Target, a bacterial antibiotic biosynthesis monooxygenase: MIYVTAFLEVKPGNRAKLVEEFQKIVPEVLAEEGCLGYVPTIDTADPVVDAQTVRPEVVTVVEQWESPAALKAHLDAPHMAAFRERVGDILENVTLYVTEPTQ

Starting binder, a nanobody (VHH): EVQVVESGGGLVQPGGSLRLSCAASGFASGTKIIAIAWYRQAPGNQHERVAIIKEDGSTKYRDSVKGRFTISRDNAKNTGYLQMNSLKSEDTAVYYCATAALDEIFKKGKAFYWGQGTQVTVSS

Modelled complex:
């Protein structure tokens, strides 16, 4: 089992549009083989802890996959290609971390 | 509180049939369940997805059950079903239902709600 944390930064004013586009693909992603979780999130309105910097133009997707192969298949899925085409013009940056349990 | 409850498991001979039911309750009025899935786990094996059905009725099946198992849903009752025909000894497992709803994902961060499982035993 692996975890993915993806940070999608949008051009100013476009976060609501990105969230709307995620609503369209979440059913498709949850139906993928090996998807255990797929949750788009945004930063809290105010910092919860002193170390937090609130990012108003970021959607963070918290994901769980059964294997690296499942994640690779997800990235190649047609609905992900279509999603990237629909949102490509509003994205500034994408950072993705793939992690596993420490044990 | 959202609850998912499986039923219909039991003991059956090879070649037999069982129908599993998955009842989801406790969602807010008007909540759409976007997917219902069946997973199974046999002792010593990993969890594996058996079938999934989306709100629009489209389905996917594990290759080893294609043609033998049929997933269906009743959107009005928030209920999913797994018809299992031509059962084999390798189908012996605990079967778990999982349900997903957009409102639960985007408002509460909960991707799937899981049932407690129902035992299916195929024994000669």

The site ran from a target helix carrying V19, Q23, V26, P27, L30 and A31, through an acidic loop at E32 and E33, to a strand spanning L36 to P40. The binder's CDR3 covered the largely nonpolar surface of the helix and strand, CDR1 and CDR2 met the later turns of the helix, and framework residue R49 reached the loop. Residues are numbered sequentially along each chain, not by an antibody scheme. All structures and binding outcomes described here were computed rather than measured. Each step edited the best design so far, called the parent.

## Step 1: I52V and I105L

Together, I52V in CDR2 and I105L in CDR3 were predicted to impair binding. In the parent, I52 rested against target A31 and I105 against target V39. The variant could not be placed on the target with confidence, so its contacts were unknown. Shortening one side chain and moving the branch of the other may have loosened the fit, but neither edit was tested alone.

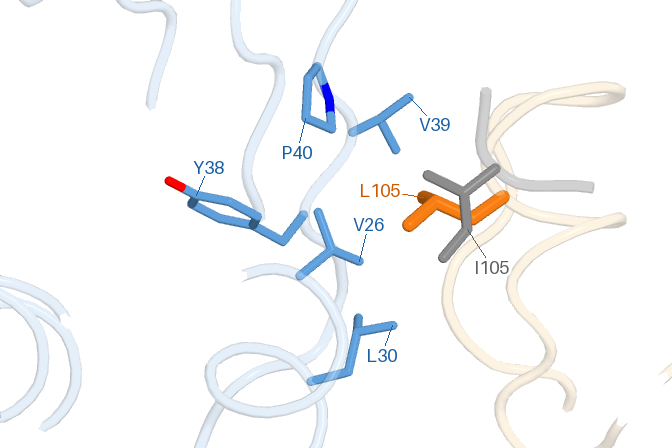
Close-up of I105L, with the old side chain in gray, the new one in orange, and target V26, L30, Y38, V39 and P40 in blue. In every panel, a dashed line is a polar contact in that particular model; the description keeps to bonds found in a majority of the models.

## Step 2: L102I

Predicted binding was reduced by L102I in CDR3. The leucine had packed against V26 on the target helix, and no reliable pose emerged for its replacement. Isoleucine has the same size but branches nearer the backbone, suggesting that shape mattered here as well as hydrophobicity.

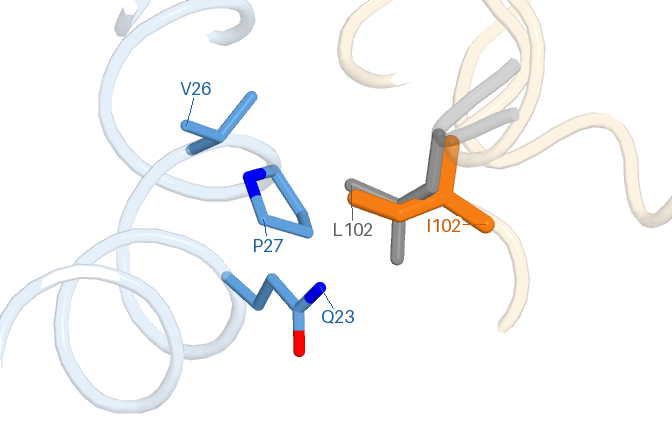
The L102I edit beside target Q23, V26 and P27.

## Step 3: F112Y

F112Y in CDR3 brought a predicted loss. F112 had lain against target L30 and L36, bridging the helix and strand. Tyrosine may have put a hydroxyl near these leucines without a suitable hydrogen-bond partner, although the modelled complex was too uncertain to show this.

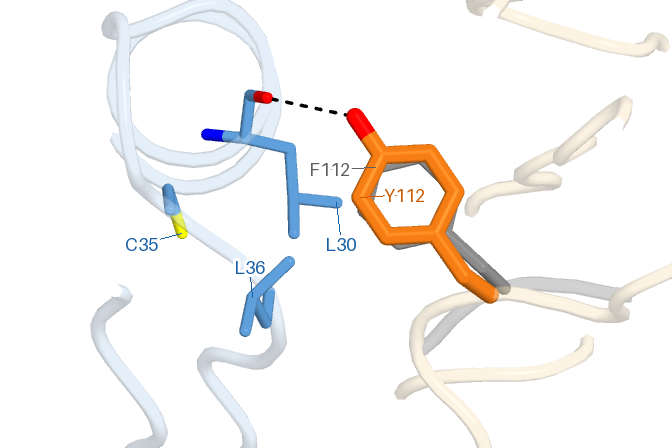
F112Y, shown with target L30, C35 and L36.

## Step 4: K32G and I34L

With K32G and I34L in CDR1, the nanobody was predicted to bind more weakly. K32 had made no consistent contact with the target, whereas I34 sat against target P27. The variant had no dependable pose. Glycine could have made the loop more flexible, or leucine could have fitted the proline less well, and the paired edits left both possibilities open.

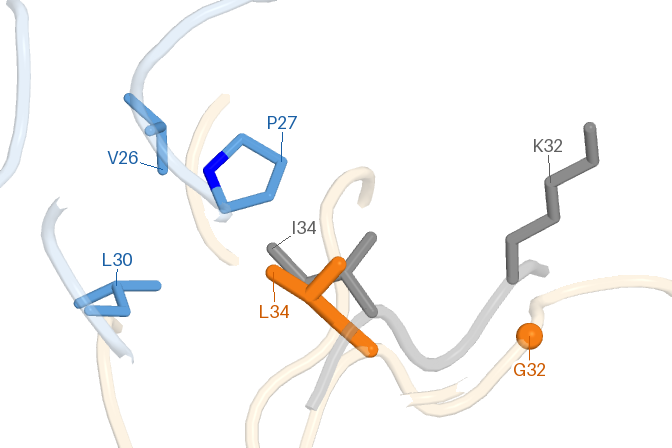
The I34L and K32G edits with target V26, P27 and L30.

## Step 5: K60H

K60H in CDR2 was predicted to be damaging. The lysine had only brushed target A31 and E32, and the variant could not be positioned reliably, so the contacts did not explain the loss. A long, positively charged side chain may suit the nearby acidic loop better than a shorter, mostly neutral histidine.

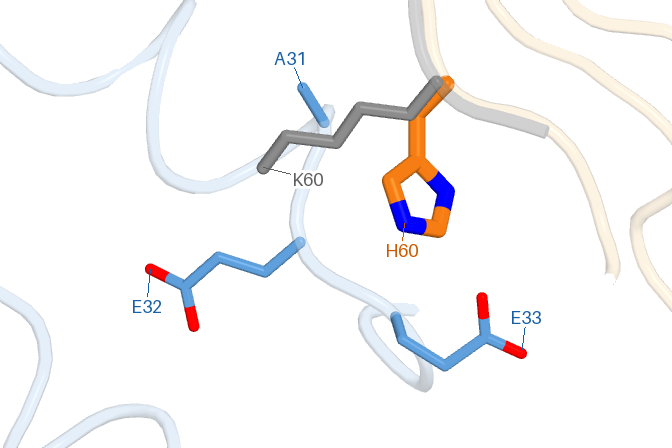
K60H alongside target A31, E32 and E33.

## Step 6: L102F

The L102F edit was predicted to impair binding. It replaced the leucine on target V26 with a larger, flat ring and left no convincing pose. Taken with L102I, this suggested that the space beside the helix suited leucine better than either a differently branched or a bulkier side chain.

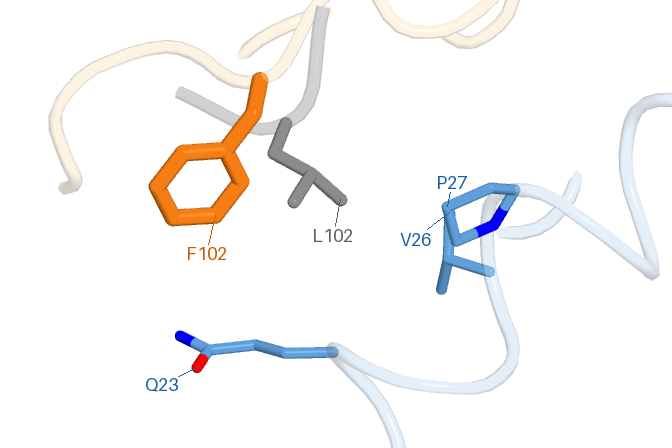
The L102F variant laid onto the parent's pose, with target Q23, V26 and P27.

## Step 7: K54H

A predicted loss followed K54H in CDR2. K54 had formed a salt bridge with target E28 while packing against target A31. The histidine's contacts could not be established, but its short, rigid side chain may have been unable to follow the helix surface as the flexible lysine did.

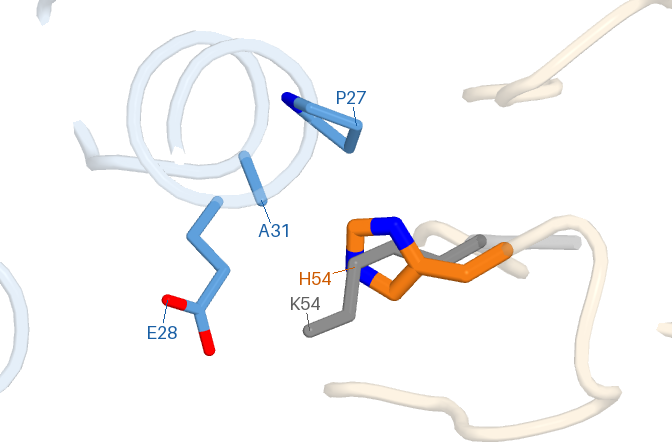
K54H near target P27, E28 and A31.

## Step 8: I105Y and F106N

Combining I105Y and F106N in CDR3 reduced predicted binding, and the starting design remained the parent. I105 had touched target V39, while F106 covered a broad target patch of V19, F22, Q23, V26 and P40. No trustworthy pose was found for the variant. A small, polar asparagine seemed a poor match for that mostly nonpolar patch, though the added bulk of Y105 could also have contributed.

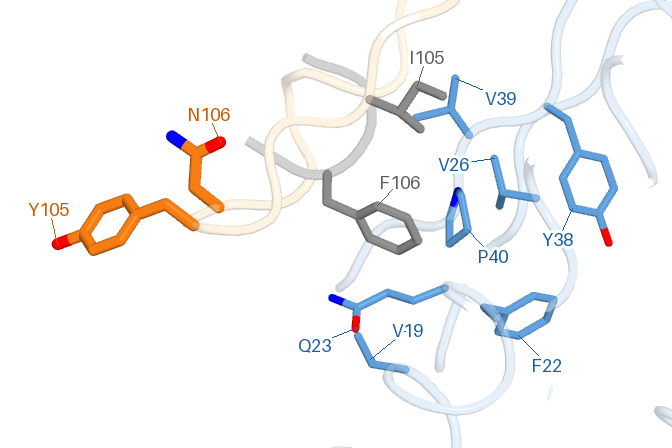
F106N and I105Y overlaid on the parent's pose, with target V19, F22, Q23, V26, Y38, V39 and P40.

## Step 9: K54M

K54M gave a large predicted gain and was carried forward. The salt bridge to target E28 disappeared, but methionine kept the contact with A31 and also packed against P27. Elsewhere, binder Y39 gained a hydrogen bond to the backbone of target C35 and packing against L36, and binder R62 formed a salt bridge with target E33.

Methionine is flexible and unbranched like lysine, but uncharged. Since histidine had been unfavorable, removing the charge was apparently not enough. The likelier benefit was a pliable, nonpolar side chain lying along the proline and alanine of the helix, perhaps helped by the new contacts elsewhere.

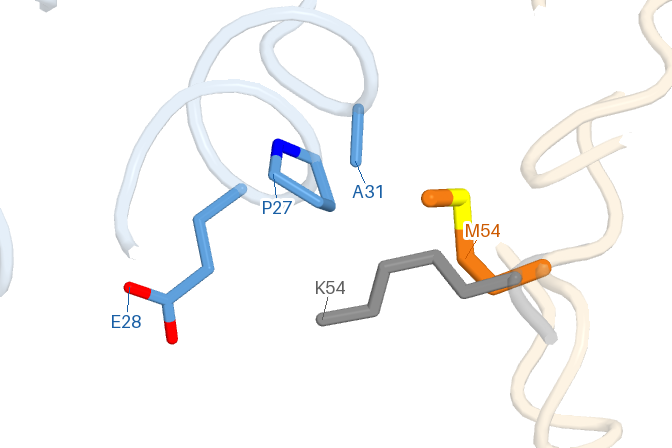
The K54M edit with target P27, E28 and A31.

## Step 10: G109W

G109W in CDR3 was predicted to be severely damaging. The glycine had only grazed target V39, and the tryptophan variant had no reliable placement. Light contact need not mean spare room: the indole may have crowded the target strand, or the binder loop may have needed a backbone shape that glycine adopts easily.

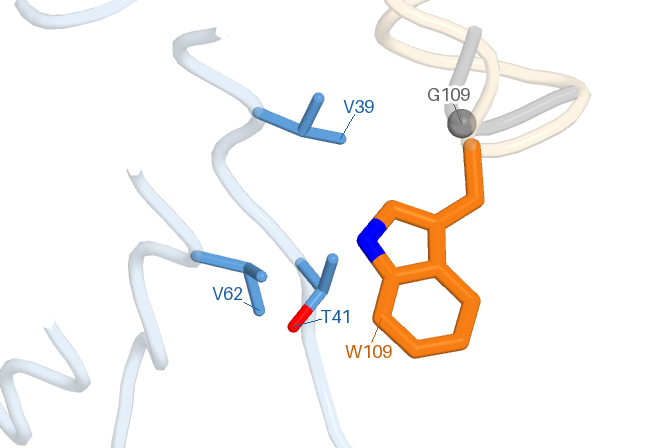
G109W, shown with target V39, T41 and V62.

## Step 11: F106M and F112W

Predicted binding was improved by F106M together with F112W, and both edits entered the parent. M106 retained packing against target Q23 and P40 but gave up V19, F22 and V26. W112 kept the contacts with target L30 and L36 and added a hydrogen bond to the backbone of C35. Binder R49 also gained packing against target E33, as did binder I105 against target L30. Meanwhile, binder Y39 lost its contacts with C35 and L36, and binder L102 lost one with P27.

Tryptophan offers a broad nonpolar face and a ring NH that can donate a hydrogen bond, from a different position than the tyrosine hydroxyl tried earlier. That was a plausible source of the gain, but neither edit could be credited separately.

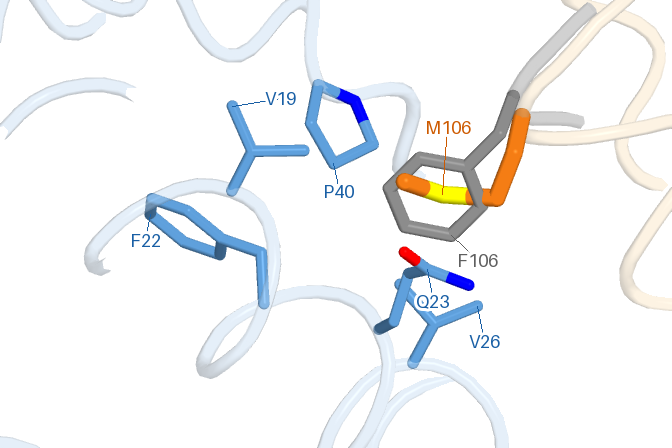
F106M beside target V19, F22, Q23, V26 and P40.

## Step 12: A111T

The CDR3 edit A111T was predicted to be highly advantageous and was kept. In the parent, alanine made only glancing contact with target L30, L36, G37 and Y38. Threonine packed against G37 and hydrogen-bonded to the backbone of Y38. Binder I34 also gained contact with target L30, and binder K60 a hydrogen bond to the backbone of target A31, while binder I52 and I105 lost their packing on A31 and V39, respectively.

Because target G37 has no side chain, the strand backbone was probably accessible here. Threonine appeared small enough to approach it while bringing a hydroxyl to bond with it.

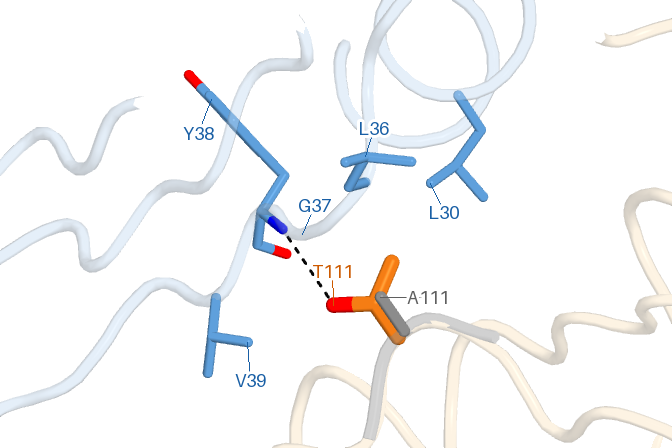
A111T with target L30, L36, G37, Y38 and V39.

## Step 13: K60F and L102F

The variant carrying K60F and L102F was predicted to bind far more weakly. In the parent, K60 bonded to the backbone of target A31, and L102 lay against target Q23 and V26. Neither new ring could be located with confidence. A phenylalanine side chain cannot replace lysine as a hydrogen-bond donor, and L102F had already been unfavorable in the starting design, so both edits may have contributed.

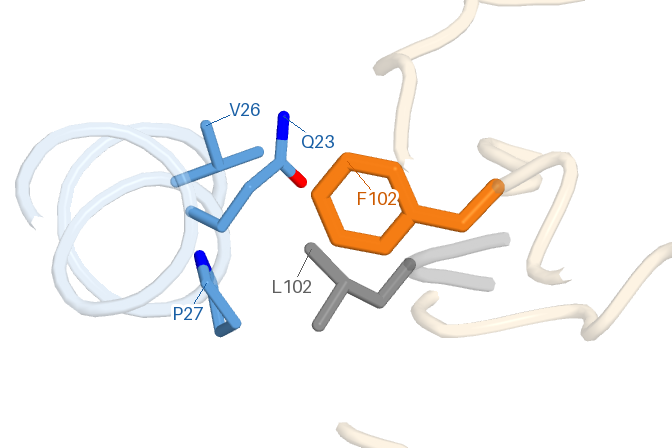
L102F next to target Q23, V26 and P27.

## Step 14: G109W

Tried on the updated parent, G109W again caused a large predicted loss. G109 still made only faint contact with target V39, and the variant again lacked a credible pose. The intervening edits at binder positions 106, 111 and 112 had apparently done nothing to accommodate tryptophan in this part of the loop.

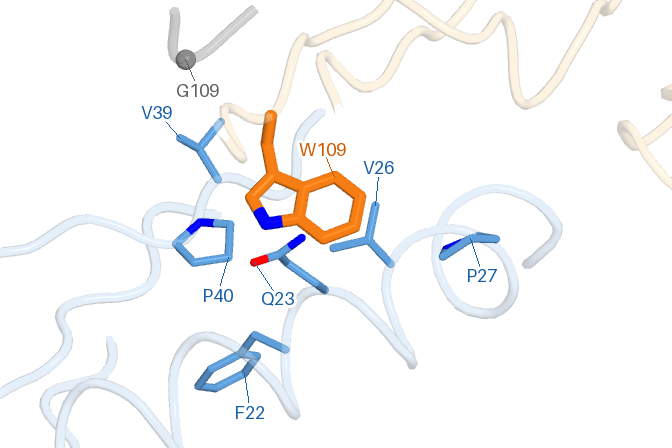
The G109W variant superimposed on the parent's pose, with target F22, Q23, V26, P27, V39 and P40.

## Step 15: I34V

I34V in CDR1 left predicted binding essentially unchanged, and the parent kept its isoleucine. I34 had packed against target P27 and L30, whereas the shorter valine only skimmed L30. That packing therefore seemed to contribute little in this parent. Both residues branch next to the backbone, which may have preserved the local structure.

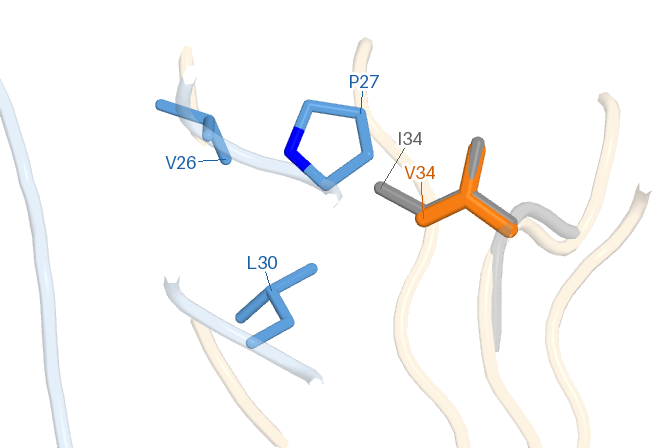
I34V alongside target V26, P27 and L30.

## Step 16: M106Y and T111E

M106Y with T111E was predicted to impair binding greatly, and neither edit was kept. M106 had rested on target Q23 and P40, while T111 lay against G37 and bonded to the Y38 backbone. The variant's binding geometry was unresolved. Glutamate may have forced a longer, charged side chain into the close fit against the strand, and tyrosine may have brought an unpartnered hydroxyl to a mostly nonpolar patch. Their effects could not be separated.

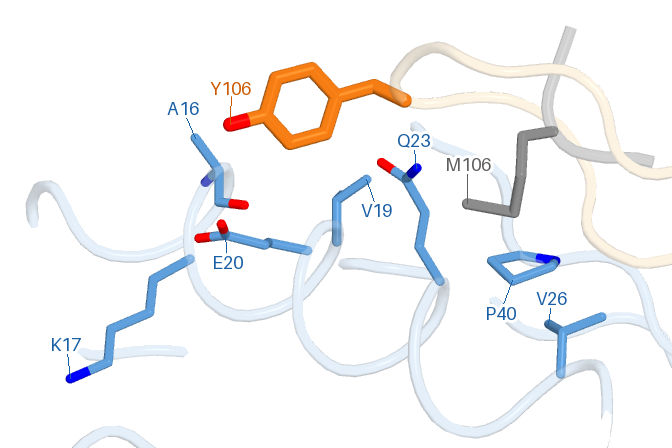
M106Y laid onto the parent's pose, with target residues including V19, E20, Q23, V26 and P40.

## The final design

The best design came from step 12 and carried K54M, F106M, A111T and F112W. It was predicted to bind far more tightly than the starting nanobody, and its interface was modelled with confidence.

Final sequence: EVQVVESGGGLVQPGGSLRLSCAASGFASGTKIIAIAWYRQAPGNQHERVAIIMEDGSTKYRDSVKGRFTISRDNAKNTGYLQMNSLKSEDTAVYYCATAALDEIMKKGKTWYWGQGTQVTVSS

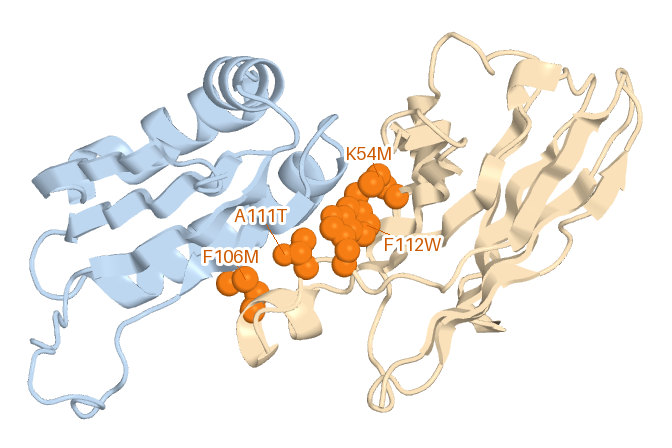
The whole final complex, with the target in pale blue, the binder in pale orange and the side chains that differ from the start as orange spheres.

## What this target wants from a binder

The predictions favored nonpolar packing along the target helix, combined with hydrogen bonds to the target backbone. The clearest single-edit evidence supported a flexible, nonpolar methionine at binder position 54, against P27 and A31, and a small, hydroxyl-bearing threonine at 111, against G37 and Y38. Methionine at 106 and tryptophan at 112 were favored as a pair, the former meeting target Q23 and P40 and the latter covering L30 and L36 while bonding to C35.

Around these, binder L102 and I105 supplied aliphatic packing on the helix, and position 34 accepted either isoleucine or valine. The long, basic side chains of binder K60 and R49 bonded to the backbone at the end of the helix, and R49 also paired with target E33, although it was never varied.

The predictions argued against tryptophan in place of binder G109, isoleucine or phenylalanine at 102, histidine at 54 or 60, and tyrosine at 112. Asparagine or tyrosine at 106 and glutamate at 111 also looked unfavorable, but that evidence came only from paired edits.